# Fitting a helical minibinder to an Acer DUF4219 protein

The starting design was a 70-residue, three-helix minibinder set against a DUF4219 domain-containing protein from Acer.

Target: MSGNGGNGGGHEGASSTRPPLLTGLNYSQWKGKMESYICQIHDRAWMAVEDGYDLPMMTPASGGEDVLKPKAQWNAQEFEASKWNRKAMHAIMCAMDENQYKLIQNTQIAKVAWDILQVAHEGTEVVKESKLQVLLNSI

Starting binder: NYYRIIEAFKRILKSLGVPPGRYREYIQQLYQIARALDRAKDEEDREDYLRQILLLFAILLDAIIRALRQ

Modelled complex:
């Protein structure tokens, strides 16, 4: 990543970074390129994918289940975390065809979107372990 | 009823000692998508929401199975 003062059109980073395109056939290759792409935007955007992001919640005065905190009540830290999650989500959504987009179009948490794509393309860890065991037993 | 299934996943994960930080994000998204499914009018949208819910259930089921192997 390089950025030397100034702004405006023709900024160096913009010309050298286009998101990869996820199709039904290239997930493994896309995953590595996508991690690089998001890191190049900002390390904190990648942290939102890797470490997660919690939607701001509040407990009603009457008790019961937590509800979404209205944005009017968010503090600066909540806005900042939301910003990096939103940038990561936007990058992921811009990096895929329509069929892949449909898998995640209603998720708001970048880690959740990332994990949905992994399960859709590679299965869960339990499934992967079972396939490895079957292969090992067949040798 | 998807809401009851979501609550069952929460109870099972909690009873198995899985820290909330390992499943909280998926639960949050499940509730939001389930509410979107309830409001959906378009059958194609309903199919998409259901697919998303099932993938999230697979993630949570994997966490349960891994916790049971401990």
């Amino acid at each position: 990543m390089s950025g030397n003062g100034g702004n405006g059109g023709g900024h160096e980073g913009a010309s050298s970074t286009r998101p990869p395109l996820l199709t039904g056939l290239n997930y493994s290759q896309w995953k590595g390129k996508m991690e690089s792409y998001i890191c190049q935007i900002h390390d904190r955007a990648w942290m939102a994918v890797e470490d997660g992001y919690d939607l701001p919640m509040m407990t009603p005065a009457s008790g019961g289940e937590d509800v979404l905190k209205p944005k009017a009540q968010w503090n600066a830290q909540e806005f900042e975390a939301s910003k990096w999650n939103r940038k990561a989500m936007h990058a992921i959504m811009c990096a895929m065809d329509e069929n892949q987009y449909k898998l995640i179009q209603n998720t708001q948490i970048a880690k959740v979107a990332w994990d949905i794509l992994q399960v859709a393309h590679e299965g869960t860890e339990v499934v992967k372990e079972s396939k490895l065991q079957v292969l090992l037993n067949s040798i | 009823n998807y809401y009851r299934i979501i609550e069952a996943f929460k109870r099972i994960l909690k009873s198995l000692g899985v820290p909330p930080g390992r499943y909280r994000e998926y639960i949050q998204q499940l509730y939001q998508i389930a509410r979107a499914l309830d409001r959906a009018k378009d059958e194609e949208d309903r199919e998409d929401y259901l697919r998303q819910i099932l993938l999230l259930f697979a993630i949570l089921l994997d966490a349960i199975i891994r916790a049971l192997r401990q």

The binder's second helix lay across target Asp54, Leu55 and the stretch from Asn106 to Asp115. Its third helix ran from target Lys102, past Ile116, Val119 and Ala120, to Glu129, while the first contributed a salt bridge from Lys10 to target Glu65. All structures and binding effects described here were computed, not measured.

## 1. Y49H

Binder Tyr49, in helix 3, rested against target Asn106. With histidine there, the candidate ranked lower. His49 found no steady partner, and binder Gln29 lost target Thr107, so the smaller ring may have supported this edge less well.

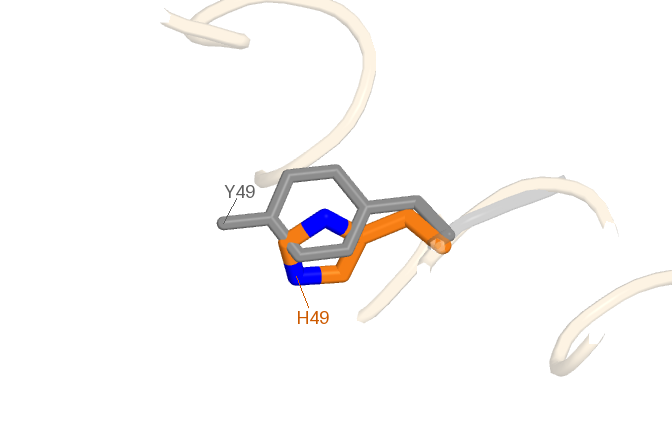
Y49H, with no target residue near enough to draw; close-ups show old side chains in gray, new ones in orange and target residues in blue. Each close-up shows one of several predicted models, with close polar atoms joined by dashes; the text goes by what most predictions agree on, which may be fewer bonds.

## 2. I33E

Ile33, in binder helix 2, also packed against target Asn106. Predicted affinity increased, and I33E was carried forward. Glu33 only grazed Asn106, but the pose shifted: binder Pro20 reached target Met57 and Asp66, and binder Gly21 made a backbone hydrogen bond with target Leu55. A polar residue may suit this polar neighborhood, though the movement obscures the cause.

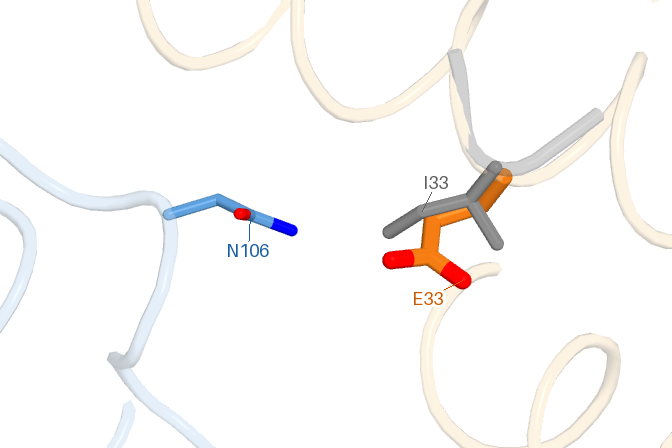
I33E beside target Asn106.

## 3. E25P + I65V

Binder Glu25 lay against target Thr107, Gln108, Ile109 and Val112, hydrogen bonding to the backbone, while binder Ile65 touched target Val126. The pair ranked higher and was kept.

Pro25 brushed target Tyr53, Asp54 and Val112, and Val65 retained its partner. The pose moved again, trading the Pro20 and Gly21 contacts for others, including a salt bridge from binder Arg24 to target Asp54. Removing an acid near Asp54 may have helped, but neither replacement was tested alone.

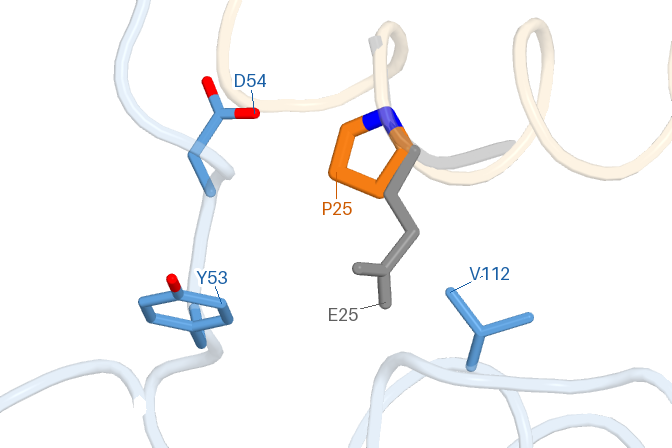
E25P with target Tyr53, Asp54 and Val112.

## 4. L55P + L56Y + I59V

In helix 3, binder Leu55 covered target Val119 and Ala120, Leu56 met target Ile116, and Ile59 spanned target Asp115, Ile116 and Val119. This candidate was predicted to bind far worse, and could not be placed reliably. A mid-helix proline is an obvious suspect, although tyrosine's bulk or valine's shorter reach could also have spoiled this hydrophobic patch.

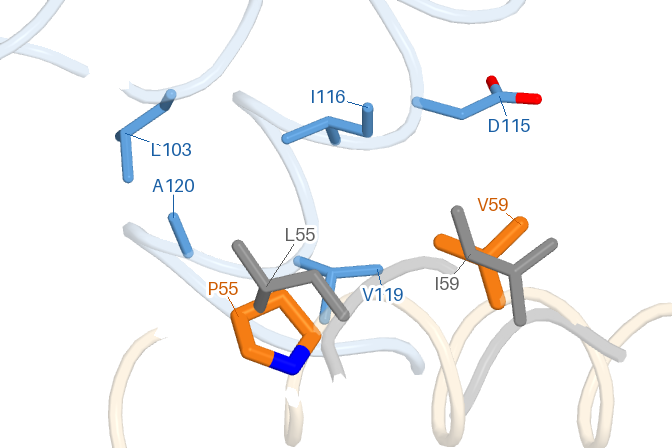
I59V and L55P with target Leu103, Asp115, Ile116, Val119 and Ala120.

## 5. Y26R + D62I

Binder Tyr26 packed against target Val112 and hydrogen bonded to Asp115; binder Asp62 touched target Thr124 and bonded to the backbone of Val126. Predicted affinity decreased sharply, leaving no trustworthy pose. Arginine probably could not reproduce the ring's fit, and isoleucine has no side-chain hydrogen bonding, but their effects cannot be separated.

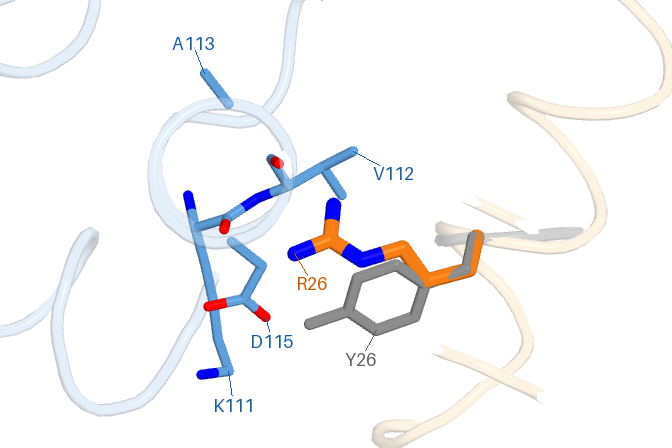
Y26R with target Lys111, Val112, Ala113 and Asp115.

## 6. Q32K

Gln32, in binder helix 2, hydrogen bonded to the backbone of target Asn106. The ranking hardly moved, and the replacement was set aside. Lys32 kept the bond and added some packing on Asn106, suggesting that either long donor would serve.

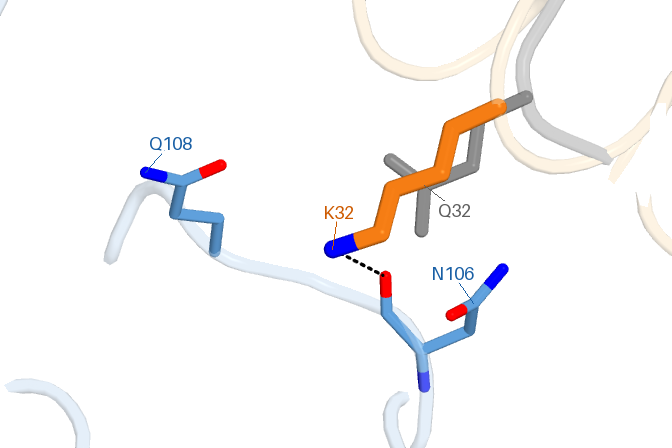
Q32K with target Asn106 and Gln108.

## 7. Q28M + Q32K + D62R

Binder Gln28 only skimmed target Asp54, Leu55, Met57 and Leu68. Gln32 still held the target's Asn106 backbone, and Asp62 its Thr124 and Val126. The combination was predicted to bind better and became the best design so far.

Met28 settled onto target Leu55 and Leu68, and Lys32 behaved as before. Arg62 gave up the aspartate's contacts, lightly touching target Asp115, Gln118 and Val119. Since Q32K alone was neutral, the gain plausibly came from methionine's hydrophobic packing, the charge reversal near Asp115, or both.

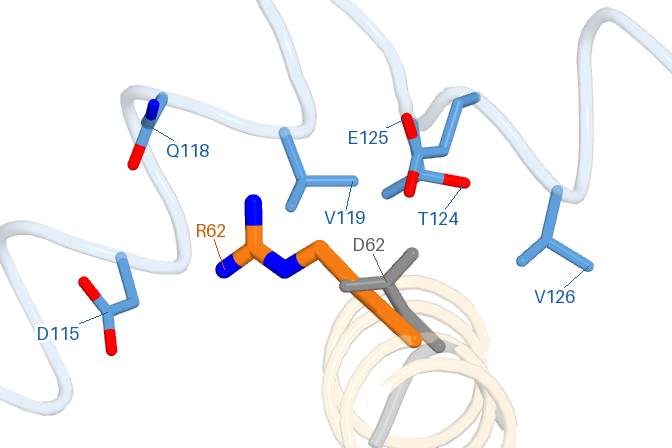
D62R with target Asp115, Gln118, Val119, Thr124, Glu125 and Val126.

## 8. Q52V

Gln52, in binder helix 3, bonded to the backbone of target Lys102 and leaned on Leu103. Valine ranked higher and was carried forward. It gave up the hydrogen bond but kept Leu103, so a compact nonpolar partner for that leucine was apparently worth more.

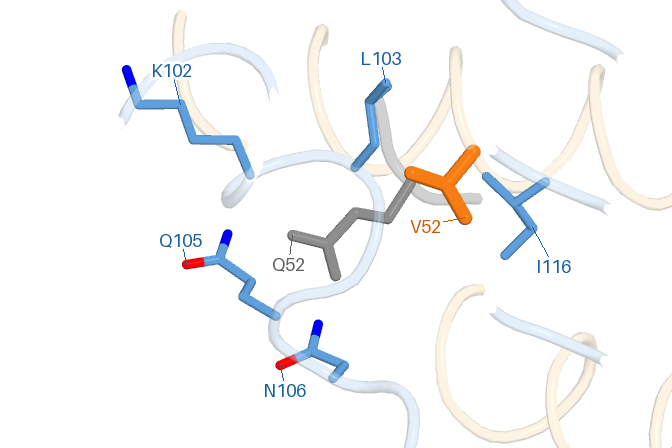
Q52V with target Lys102, Leu103, Gln105, Asn106 and Ile116.

## 9. S15K

Binder Ser15, in helix 1, had no lasting contact with the target. Lysine left predicted affinity essentially unchanged and was not kept. It found no partner either, as expected away from the interface.

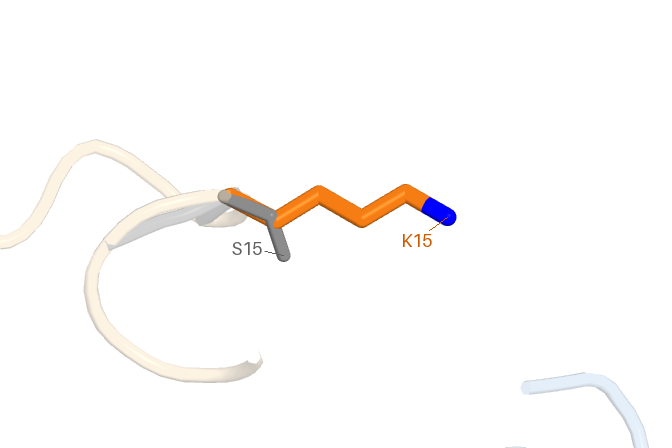
S15K, with no target residue near enough to draw.

## 10. E33Q

By now binder Glu33 was hydrogen bonding to target Asn106. The amide ranked about level, so glutamate stayed. Gln33 made the same bond, implying that polarity mattered here more than charge.

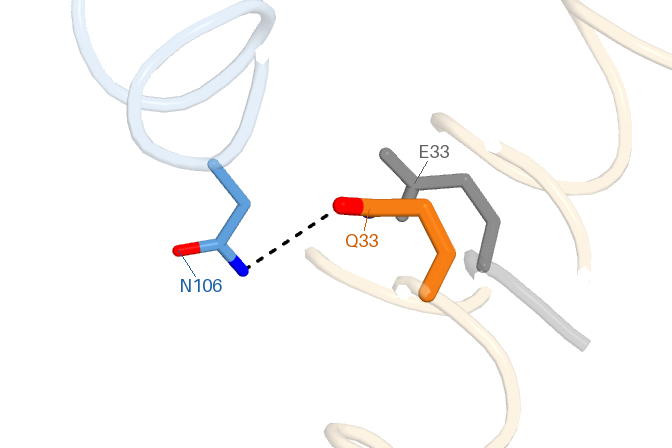
E33Q beside target Asn106.

## 11. Y49Q + L50H + F57M

In this design binder Tyr49 only grazed target Asn106, Leu50 brushed target Gln133, and Phe57 packed on target Leu136. Predicted binding stayed much the same, and none was retained. Gln49 lightly touched target Gln105 and Asn106, His50 and Met57 made no steady contact, and binder Glu33 gained packing on Asn106. The lost contacts were probably peripheral, though opposing effects could have cancelled.

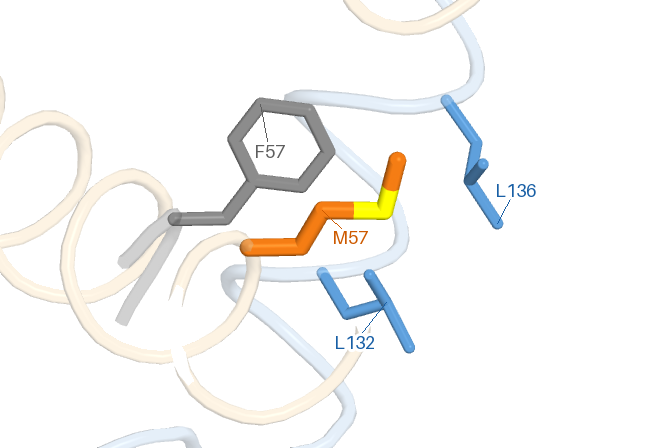
F57M with target Leu132 and Leu136.

## 12. L56V

Binder Leu56 sat against target Ile116. Shortening it made no appreciable difference to the ranking, and leucine remained. Val56 still reached Ile116, so either aliphatic side chain seemed adequate.

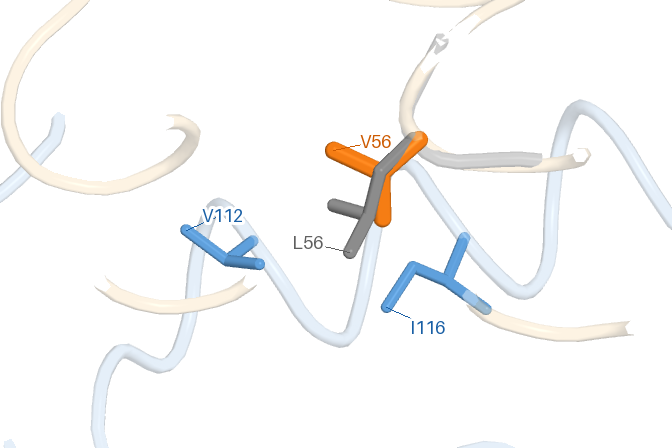
L56V with target Val112 and Ile116.

## 13. M28Y + V52N

Binder Met28 covered target Leu55 and Leu68, and Val52 covered target Leu103. The candidate ranked far lower. Tyr28 held Leu55 but lost Leu68, while Asn52 exchanged packing for a hydrogen bond to the Leu103 backbone. Both changes gave up leucine contacts, a likely explanation, though their shares are unknown.

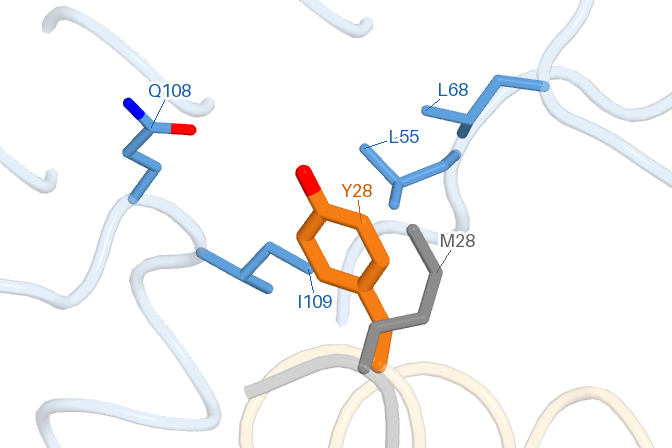
M28Y with target Leu55, Leu68, Gln108 and Ile109.

## 14. D48Y

Asp48, in binder helix 3, made only glancing contact with target Lys102. Tyrosine was predicted to bind about equally well and was not adopted. It hydrogen bonded to target Asn99 and packed on Lys102 and Leu103; these contacts do not explain the absence of a gain.

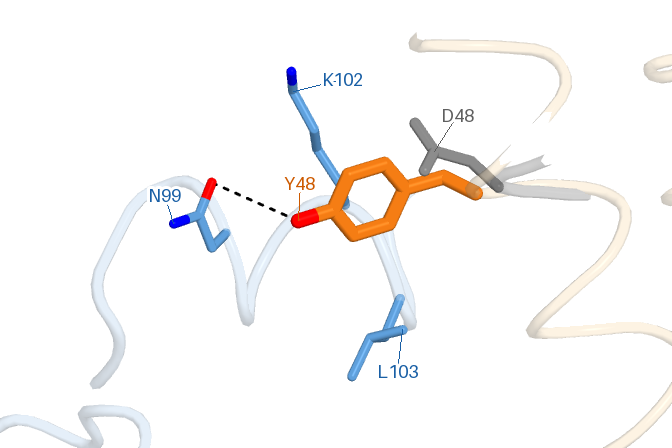
D48Y with target Asn99, Lys102 and Leu103.

## 15. I5T

Binder Ile5, in helix 1, touched target Leu136. Predicted affinity held steady, and isoleucine stayed. Thr5, also beta-branched, preserved the contact, which apparently did not require a fully nonpolar residue.

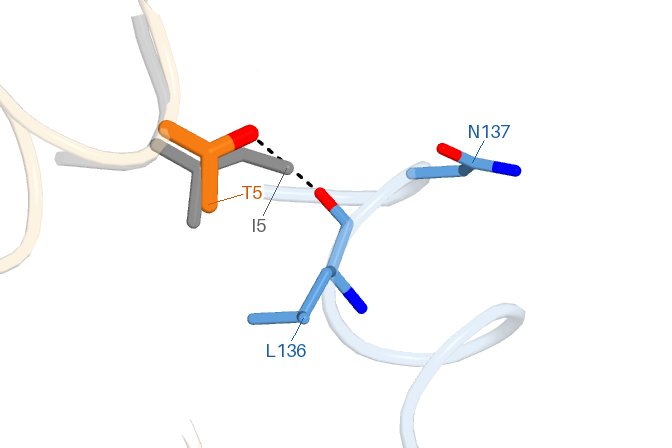
I5T with target Leu136 and Asn137.

## 16. E47R

Glu47, in binder helix 3, had no regular partner on the target. Reversing its charge left the ranking about where it was, and the replacement was dropped. Arg47 likewise made no steady contact, presumably explaining the indifference.

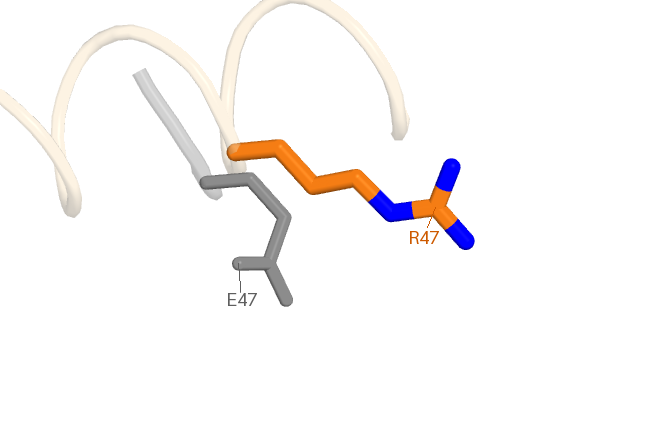
E47R, with no target residue near enough to draw.

## 17. P25Y + L55I

Binder Pro25 now rested on target Ile109, and binder Leu55 on target Val119 and Ala120. Together these replacements caused a large decrease in predicted affinity.

Tyr25 packed against and hydrogen bonded to target Asp54 and Leu55, while Ile55 added target Ile116 to the leucine's contacts. However, binder Met28 lost target Leu68. The bulky ring may have disturbed that neighboring fit, or isoleucine's branching may have suited the helix poorly; the pair cannot be disentangled.

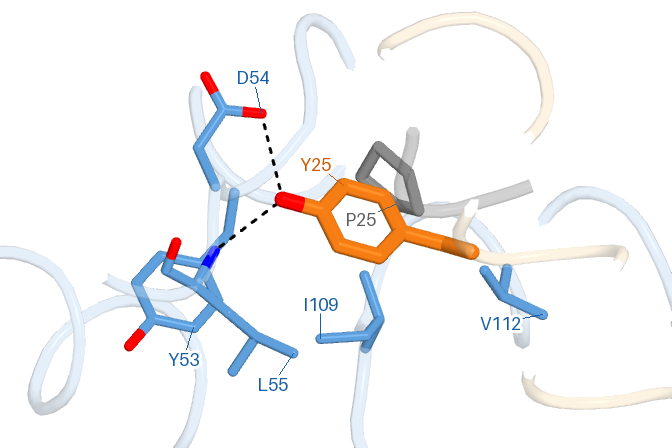
P25Y with target Tyr53, Asp54, Leu55, Ile109 and Val112.

## The final design and what the target wants

The best design overall was candidate 8, carrying E25P + Q28M + Q32K + I33E + Q52V + D62R + I65V. It ranked far higher than the start, with a confidently modelled interface.

Final binder: NYYRIIEAFKRILKSLGVPPGRYRPYIMQLYKEARALDRAKDEEDREDYLRVILLLFAILLRAIVRALRQ

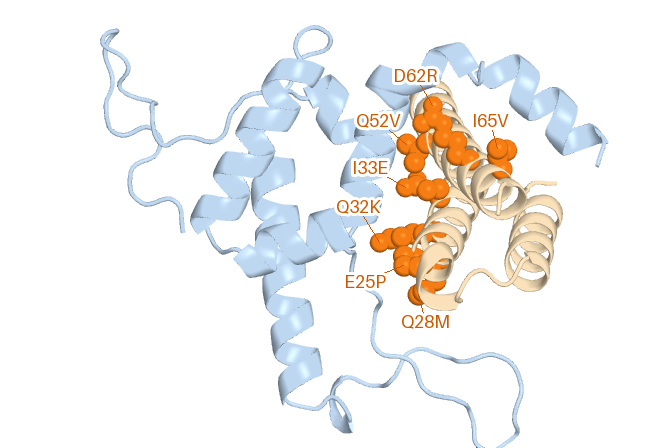
The final complex, with the target in pale blue, the binder in pale orange and side chains differing from the start as orange spheres.

The predictions favor an aliphatic face on binder helix 3: Val52 against target Leu103, leucine or valine at 56 against target Ile116, and Leu55 and Ile59 over the target's Ile116, Val119 and Ala120 patch.

On helix 2, they favor compact Pro25 at target Ile109, Tyr26 at target Val112 and Asp115, and flexible Met28 across target Leu55 and Leu68, although these positions were only changed in combinations. Target Asn106 suits hydrogen-bonding partners at binder positions 32 and 33, with little regard for charge. Salt bridges from binder Lys10 and Glu44 to target Glu65 and Lys102 persisted but were never tested.

Binder positions 5, 15, 47 and 48 tolerated the changes tried. The predictions argue against combinations that put proline in the middle of helix 3, remove Tyr26, place bulky rings at 25 or 28, or make 52 polar. Extra contacts alone did not ensure better predicted binding.